# Side-chain changes in an antibody Fv against inosine-5'-monophosphate dehydrogenase

The target is inosine-5'-monophosphate dehydrogenase from Methanosarcinales, possibly a single domain of it: MKIKEIMTKDVICCSPDDPVKHVSQLLRENKISGIPVVHDDKVVGIITGKDILKLLEVPEKNTMLWLPSPFEVIEVPIRELINWEEAKHALDDVGIKKASEIMSQPVITASPENSLEAVASKMVKHNVNRIPIVEDGHLVGIITRQNVIAGLSLSDNGNSMDEE

The starting Fv, with each chain numbered sequentially: VH: EVQLQQSGPVLVKPGASVKISCKASGYTFTKYDMHWVRQSNGKSLEWIGRIEPQKGYTSYKHNFKDKASLTVDKSSSTAYMELHSLTSEDSAVYYCARGSRAYWGQGTTLTVSS VL: QAVVTQESALTTSPGETVTLTCRSSTGAVTTNNYVNWVQEKPDHLFTGLIAGTSYRTPGVPARFSGSLIGDKAALTITGAQTEDEAIYFCALDYNFQWVFGGGTKLTVL

Folding the sequences together gives this model.
Amino acid sequence: MKIKEIMTKDVICCSPDDPVKHVSQLLRENKISGIPVVHDDKVVGIITGKDILKLLEVPEKNTMLWLPSPFEVIEVPIRELINWEEAKHALDDVGIKKASEIMSQPVITASPENSLEAVASKMVKHNVNRIPIVEDGHLVGIITRQNVIAGLSLSDNGNSMDEE
Amino acid sequence: EVQLQQSGPVLVKPGASVKISCKASGYTFTKYDMHWVRQSNGKSLEWIGRIEPQKGYTSYKHNFKDKASLTVDKSSSTAYMELHSLTSEDSAVYYCARGSRAYWGQGTTLTVSS
Amino acid sequence: QAVVTQESALTTSPGETVTLTCRSSTGAVTTNNYVNWVQEKPDHLFTGLIAGTSYRTPGVPARFSGSLIGDKAALTITGAQTEDEAIYFCALDYNFQWVFGGGTKLTVL
């Protein structure tokens, strides 16, 4: 089974210039946990919710974080660590950073002609849950761990399941 | 086929402003940045800046921040560069180029003469 | 304030292999610099050859190839032809801003 048969083709993307608050909103509104960063129709990075969480750099051990849309609701103990106005400024500072400042590079990619097994191996080797699919330098899809797992169970039939 | 068609040559006096157009065709205009480059005296290329056409994000080389203003009209798939406070040192051929550098406009000759 | 450096001129003969280089003042050139090579022919005709270090633009002859060699980017023309006589510019990307080299005049005798 080739990746092009099970990949998500309508990929939600962001620009390196997009504010982090827009990226967070895209993740929430589309119910996805990671988004490719595209510049000139090329994948230049990827951003996950974990990448956004790292920006908050909470120093205390009991922190719990929720990603808001559009940062209007971050219900985390951060407000308990500092006064509310300092917390608001810290959250605003995170929201105005650009996607290019937090994206993971180099991005791990795969071809639509790759086998499901080859992509599963890449996910394990690089410890990633999603891989943008690139053909001739252009983003043509994205494959998630759930797409791969579903594809393994349906390898002799077409795949109708789409996780992204 | 991808084409970038620029406006014609311009002759202006020092201190003037000029607006150069770059009409794109053959591709989805909003998917690629539009870059602007100039070539002075037929030798070196200087990058001026770029505009992301969907949302209008811009970046400029530091020495062009007050010289150039980039805009787009998405409905006509046209990018614009306005150059301000022109001097004879701004005389050059100006190019638009699509983000992959694979496609360049034919160039617009700007002559600033007193 | 990065400076990109290229050979000012190179001479080759038809059928020979020639390599043009592109050096960054900030350190080794990497894939994150998205090295591009463009050809300028008479009447200021610019044609993109290589994008993103080694990706050949569609329609560009296979004799053109891009790579990283040591700390520099390289454009290699394997089996140069007389129509390859041109000026070749490299461009490096620094945080989504382009910096061009000074260009290499390639003469094919």

All structures and shifts in binding described here are computational predictions, not experimental observations.

Variant 1. Put simply, heavy-chain Asp33→Val + Arg50→Leu is predicted to make the binder stick far less tightly than the starting design, our first incumbent. Asp33 in CDR-H1 hydrogen-bonds to target His39 and, through its backbone, to target Asp40, while Arg50 in CDR-H2 forms a salt bridge with target Asp17. Neither hydrocarbon side chain can make such polar bonds, and the variant cannot be placed reliably on the target.

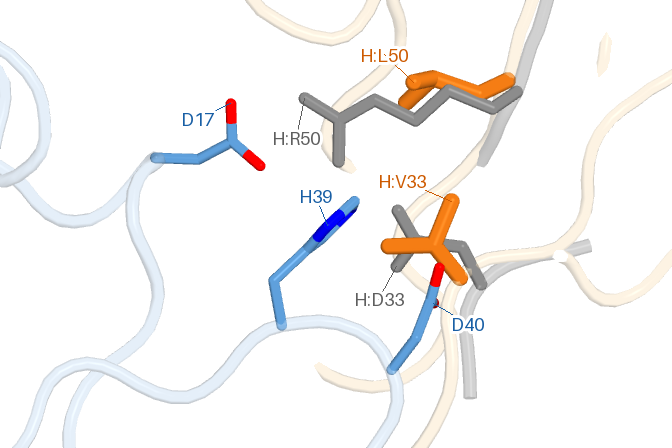
Heavy-chain Asp33→Val + Arg50→Leu is laid onto the incumbent's pose near target Asp17, His39 and Asp40, with old side chains gray, new ones orange and target residues blue. Here and below, any dashes link polar atoms that lie close in one sampled model; the description keeps to bonds found in a majority of the models.

Variant 2. The heavy-chain Tyr57→Gln + Ser100→Gln variant is predicted to bind much more weakly than the incumbent. Tyr57 in CDR-H2 lies against target Asp17 and Asp18 and hydrogen-bonds to the latter. The binder's Ser100, in CDR-H3, only grazes target Asp40 and Lys42. With the new pose uncertain, either the missing ring or the added bulk could be responsible.

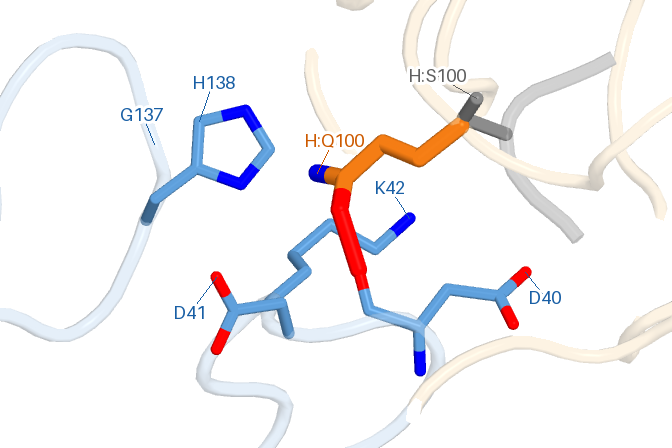
Heavy-chain Ser100→Gln is shown near target Asp40, Asp41 and Lys42.

Variant 3. Heavy-chain Arg50→Phe is strongly unfavorable for predicted binding. An uncharged ring cannot replace arginine's salt bridge to target Asp17, and no dependable pose emerges. Because this change comes alone, it shows that position 50 matters, most likely for the positive charge it offers the aspartate.

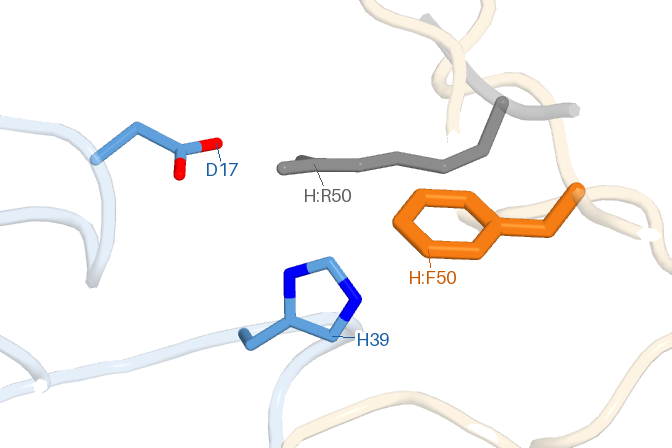
Heavy-chain Arg50→Phe is shown with target Asp17 and His39.

Variant 4. According to the prediction, heavy-chain Asp33→Pro + Tyr57→Arg makes the binder far worse at holding the target. Proline has neither a carboxylate for target His39 nor a backbone NH to donate. Arginine might seem a natural partner for target Asp17 and Asp18, but it gives up tyrosine's flat packing surface. The complex is too uncertain to show whether it reaches either.

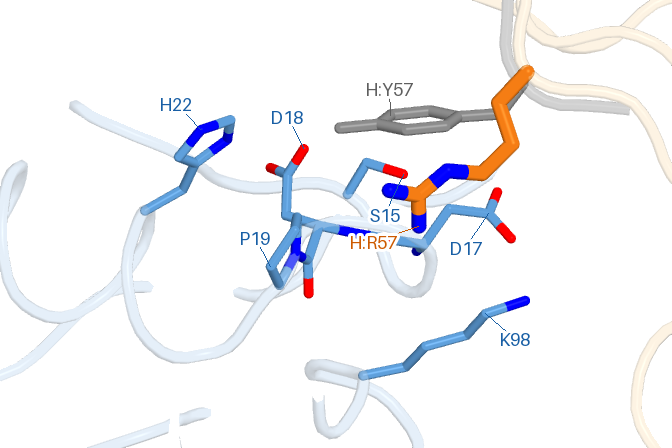
Heavy-chain Tyr57→Arg is laid onto the incumbent's pose near target Asp17, Asp18 and Pro19.

Variant 5. The binder with heavy-chain Tyr57→Trp + Gly99→Asp is expected to bind less avidly than the incumbent. Tryptophan keeps an aromatic surface but lacks the hydroxyl that suits target Asp18. Gly99 in CDR-H3 just brushes target Asp40, so an aspartate there risks both crowding and charge repulsion. These remain inferences, since the variant has no well-defined pose.

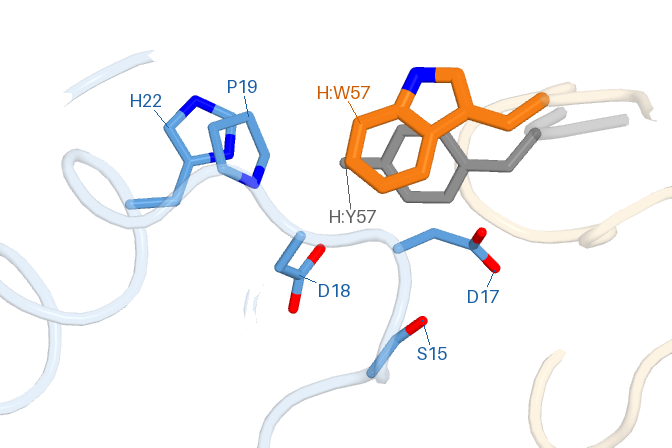
Heavy-chain Tyr57→Trp is superimposed on the incumbent's pose beside target Asp17, Asp18 and Pro19.

Variant 6. Light-chain Asn32→Ala is predicted to loosen the binder's grip. Asn32 in CDR-L1 makes only glancing contact with target Gln105, yet with alanine the model no longer settles on an arrangement. So faint a contact hardly explains the loss, though a polar group may be useful here.

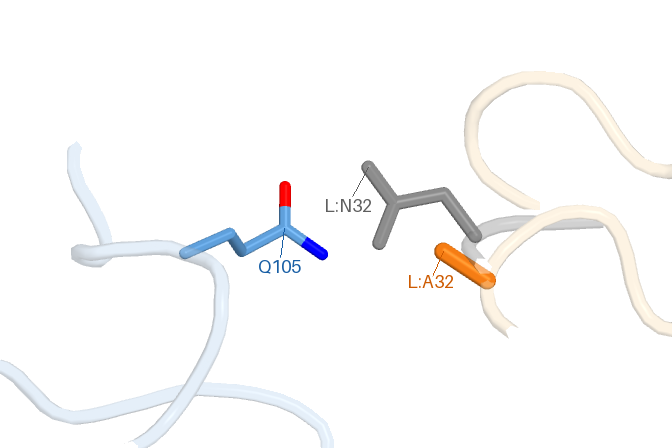
Light-chain Asn32→Ala is shown beside target Gln105.

Variant 7. The heavy-chain Arg50→Asn + Ser100→Tyr variant binds far less tightly than the incumbent in the model. Asparagine is polar but short and neutral, a poor substitute in the salt bridge with target Asp17. Tyrosine adds a large ring where serine skims target Asp40 and Lys42. No trustworthy pose results, and losing Arg50 could be explanation enough.

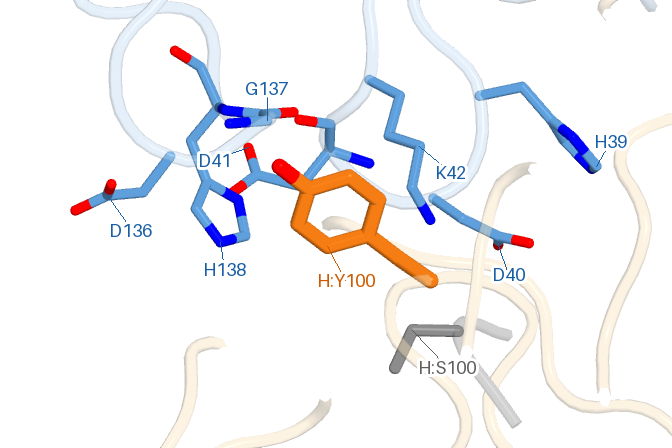
Heavy-chain Ser100→Tyr is laid onto the incumbent's pose near target Asp40, Asp41 and Lys42.

Variant 8. For heavy-chain Tyr32→Trp + Arg50→Tyr, the predicted effect is very unfavorable. Tyr32 in CDR-H1 rests against target Asp40 and Asp41, and the new contacts cannot be resolved. This variant says little about tryptophan, because it also removes the charge facing target Asp17, a loss common to every Arg50 replacement so far.

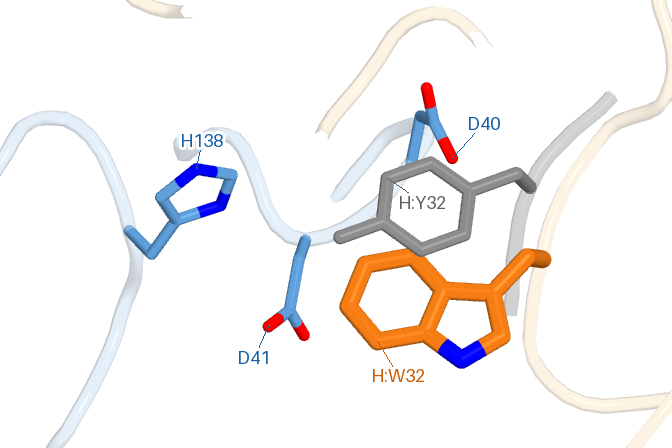
Heavy-chain Tyr32→Trp is shown with target Asp40, Asp41 and His138.

Variant 9. The prediction has heavy-chain Asp33→Tyr + Tyr57→His making the binder worse at holding the target. Asp33 sits close to the like-charged target Asp40, but removing that charge also removes the group that bonds to target His39. Histidine offers a smaller ring and shorter reach toward target Asp18. The pose is unreliable, and the two effects cannot be separated.

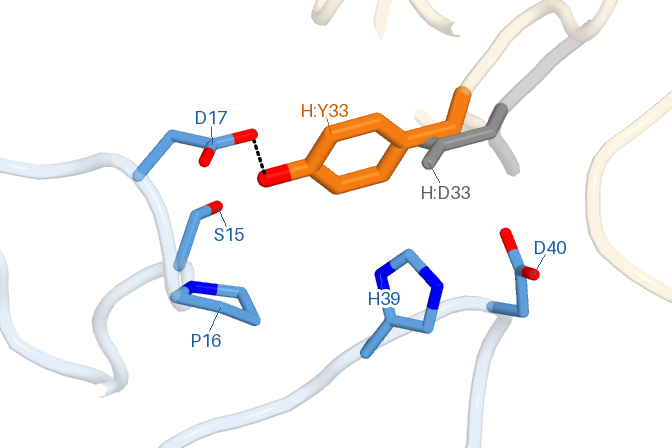
Heavy-chain Asp33→Tyr is shown near target Asp17, His39 and Asp40.

Variant 10. The binder with light-chain Tyr55→Asp is expected to bind more avidly than the incumbent. Tyr55 in CDR-L2 has no consistent contact with the target, whereas aspartate forms a salt bridge with target Lys42. Pairing with this positive charge, on an otherwise rather acidic surface, probably explains the gain. This variant becomes the incumbent, and Asp55 is carried forward.

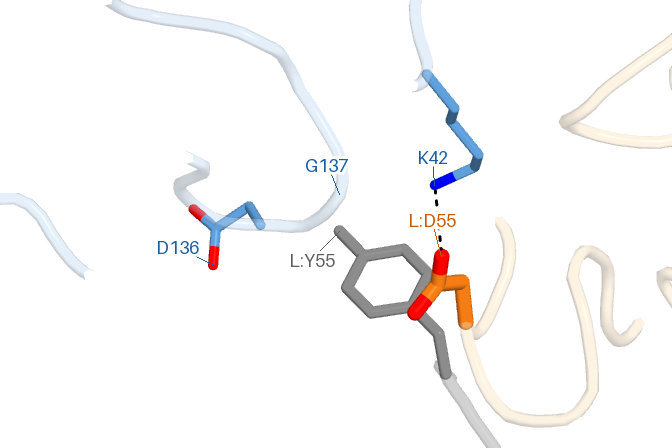
Light-chain Tyr55→Asp is shown with target Lys42, Asp136 and Gly137.

Variant 11. Light-chain Asn32→Arg + Gln97→Arg is predicted to make the binder stick more tightly. Where asparagine scarcely meets target Gln105, the longer Arg32 lies against it and hydrogen-bonds to its backbone. Position 97 in CDR-L3 has no stable contact before or after. Arg32 offers the visible explanation, but Arg97 could contribute through its charge. Both changes join Asp55 in the new incumbent.

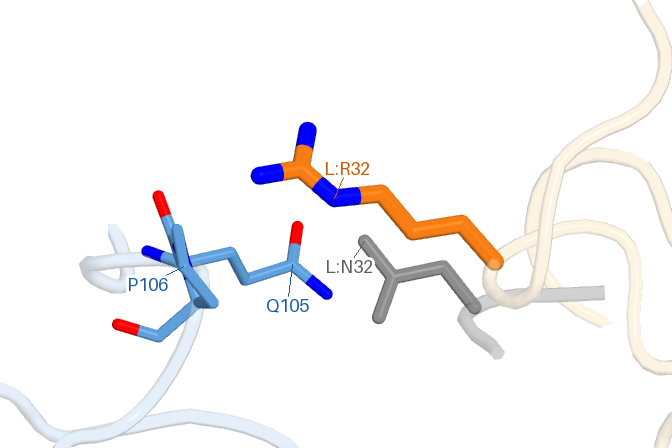
Light-chain Asn32→Arg is shown beside target Gln105 and Pro106.

Variant 12. The heavy-chain Tyr32→Val + Glu52→Gly variant is computed to bind much less tightly than the incumbent. Valine is probably too short to cover target Asp40 and Asp41 as tyrosine does. Glu52 has only marginal contact with target Asp17, but glycine could make CDR-H2 more flexible. Without a credible pose, neither explanation can be singled out.

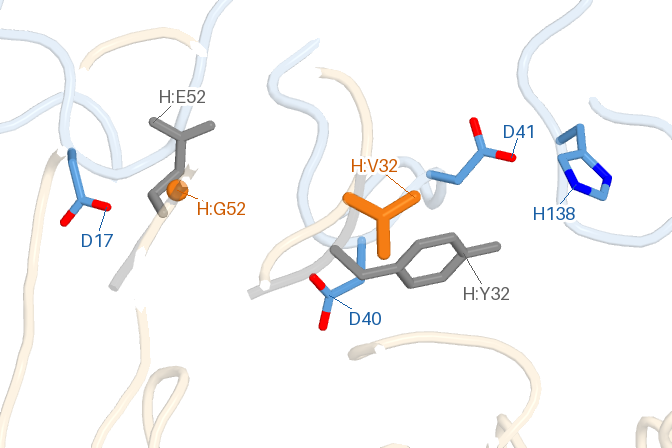
Heavy-chain Tyr32→Val + Glu52→Gly is shown with target Asp17, Asp40 and Asp41.

Variant 13. Heavy-chain Lys31→Arg + Gly99→Tyr comes out unfavorable in the prediction. Lys31 in CDR-H1 holds target Asp41 through a salt bridge, packing and a hydrogen bond between backbones. Arginine retains only the salt bridge, and Tyr99 finds no lasting contact where glycine grazes target Asp40. The charge is conserved but the close fit is lost, which either change might cause.

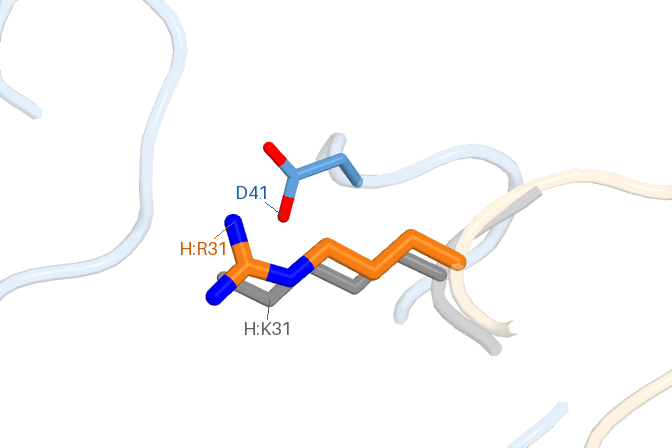
Heavy-chain Lys31→Arg is shown beside target Asp41.

Variant 14. According to the prediction, heavy-chain Ser100→Gly + light-chain Tyr94→Val makes the binder better at holding the target. In the incumbent, heavy-chain Ser100 now touches target Asp40 and bonds to it through its own backbone. Glycine keeps the bond without the packing. Position 94 in CDR-L3 has no steady target contact either way, but light-chain Tyr34 newly presses against target Lys42. The smaller residues may let the loops settle differently, though neither can take sole credit. Both are carried into the new incumbent.

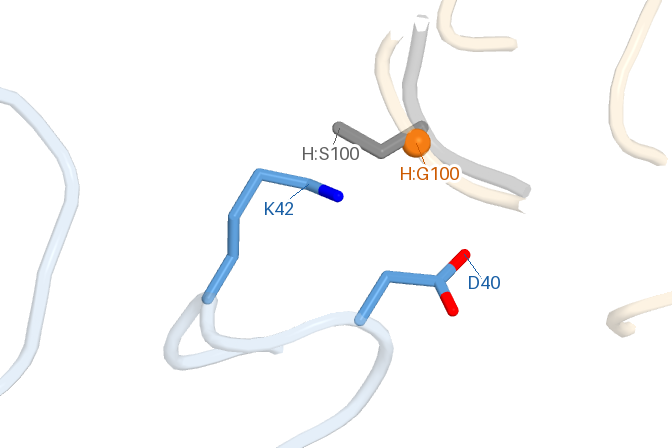
Heavy-chain Ser100→Gly is shown with target Asp40 and Lys42.

Variant 15. With heavy-chain Tyr32→Asn + Tyr57→Phe, the binder is expected to bind less avidly than the incumbent. Asn32 still touches target Asp40 but no longer Asp41. Phe57 still lies against target Asp17 but, lacking the hydroxyl, loses the hydrogen bond to Asp18. Each position keeps only part of its role, and both losses may count.

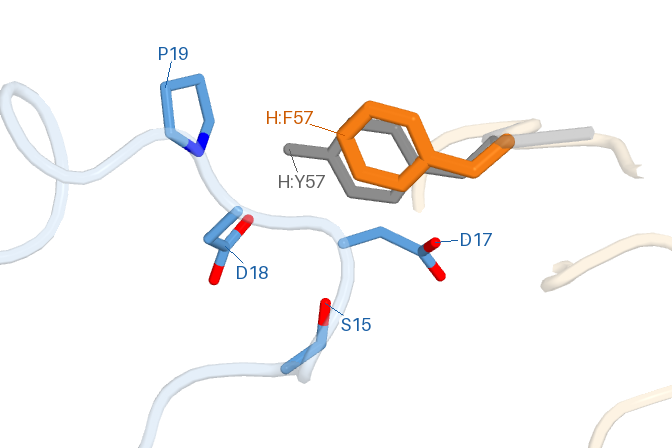
Heavy-chain Tyr57→Phe is shown near target Asp17, Asp18 and Pro19.

Variant 16. Heavy-chain Tyr32→Gln + Gly99→Val is predicted to weaken the binder's hold greatly. Glutamine lacks the broad ring that covers target Asp40 and Asp41, while valine adds a branched side chain where glycine already brushes Asp40. Lost packing and crowding are both plausible, but the variant's position on the target is unresolved.

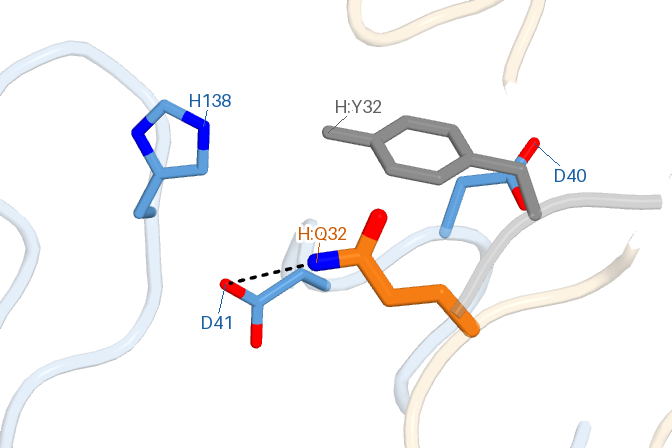
Heavy-chain Tyr32→Gln is shown with target Asp40, Asp41 and His138.

Variant 17. The heavy-chain Tyr57→Leu + Gly99→Val variant is predicted to bind far less tightly than the incumbent. Leucine has no ring to lay against target Asp17 and no hydroxyl for Asp18, and again there is no reliable pose. Val99 appears in both this large loss and the previous one, which casts suspicion on it without isolating it.

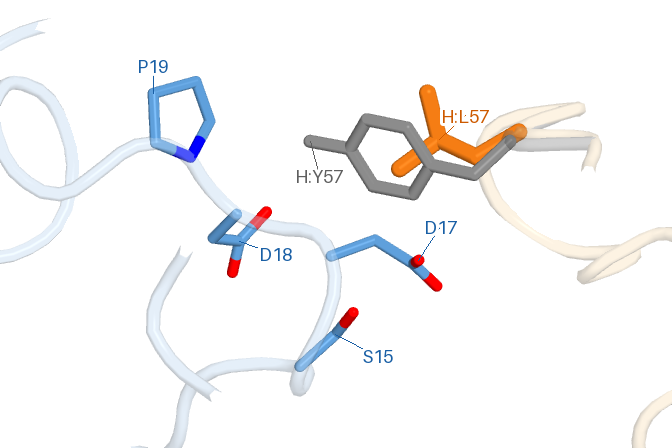
Heavy-chain Tyr57→Leu is laid onto the incumbent's pose near target Asp17, Asp18 and Pro19.

The best design overall is variant 14, carrying heavy-chain Ser100→Gly and light-chain Asn32→Arg + Tyr55→Asp + Tyr94→Val + Gln97→Arg. It is predicted to bind far better than the starting design, with a confidently modelled interface.

Its sequence is: VH: EVQLQQSGPVLVKPGASVKISCKASGYTFTKYDMHWVRQSNGKSLEWIGRIEPQKGYTSYKHNFKDKASLTVDKSSSTAYMELHSLTSEDSAVYYCARGGRAYWGQGTTLTVSS VL: QAVVTQESALTTSPGETVTLTCRSSTGAVTTRNYVNWVQEKPDHLFTGLIAGTSDRTPGVPARFSGSLIGDKAALTITGAQTEDEAIYFCALDVNFRWVFGGGTKLTVL

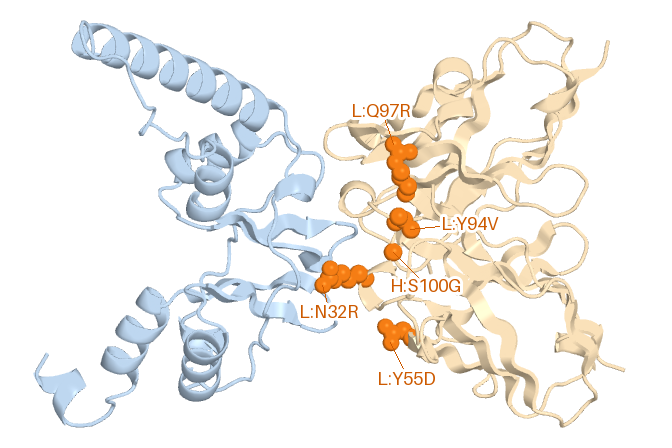
The whole final complex is shown with the target pale blue, the binder pale orange and the side chains that differ from the start as orange spheres.

The predictions favor a binder that meets the target's two acidic loops with positive charges and tyrosine rings. On the heavy chain, Arg50 pairs with target Asp17, Lys55 with Asp18 and Lys31 with Asp41. Tyr57 packs against target Asp17 and hydrogen-bonds to Asp18, Tyr32 covers Asp40 and Asp41, and Asp33 bonds to His39. Glycines at heavy-chain 99 and 100 appear to suit the space beside target Asp40. Only Arg50 among these is tested alone, and Lys55 is never changed.

On the light chain, Phe96, also untested, supplies an aromatic ring against target Pro16, His39, Val44, Ser100 and Met103. The predicted gains all involve this chain, and favor an acid at 55 and, less certainly, a long polar side chain at 32. In the final model, Arg32 packs against target Gln105 and Tyr34 against Lys42. The Asp55 salt bridge and the Arg32 hydrogen bond no longer appear there, so those bonds are less secure.

The predictions argue against neutralizing heavy-chain Arg50, replacing heavy-chain Tyr32, Asp33 or Tyr57, adding bulk at heavy-chain 99 or 100, and trimming light-chain 32 to alanine. They favor preserving the heavy chain's existing bonds while adding contacts from light-chain positions that make few or none.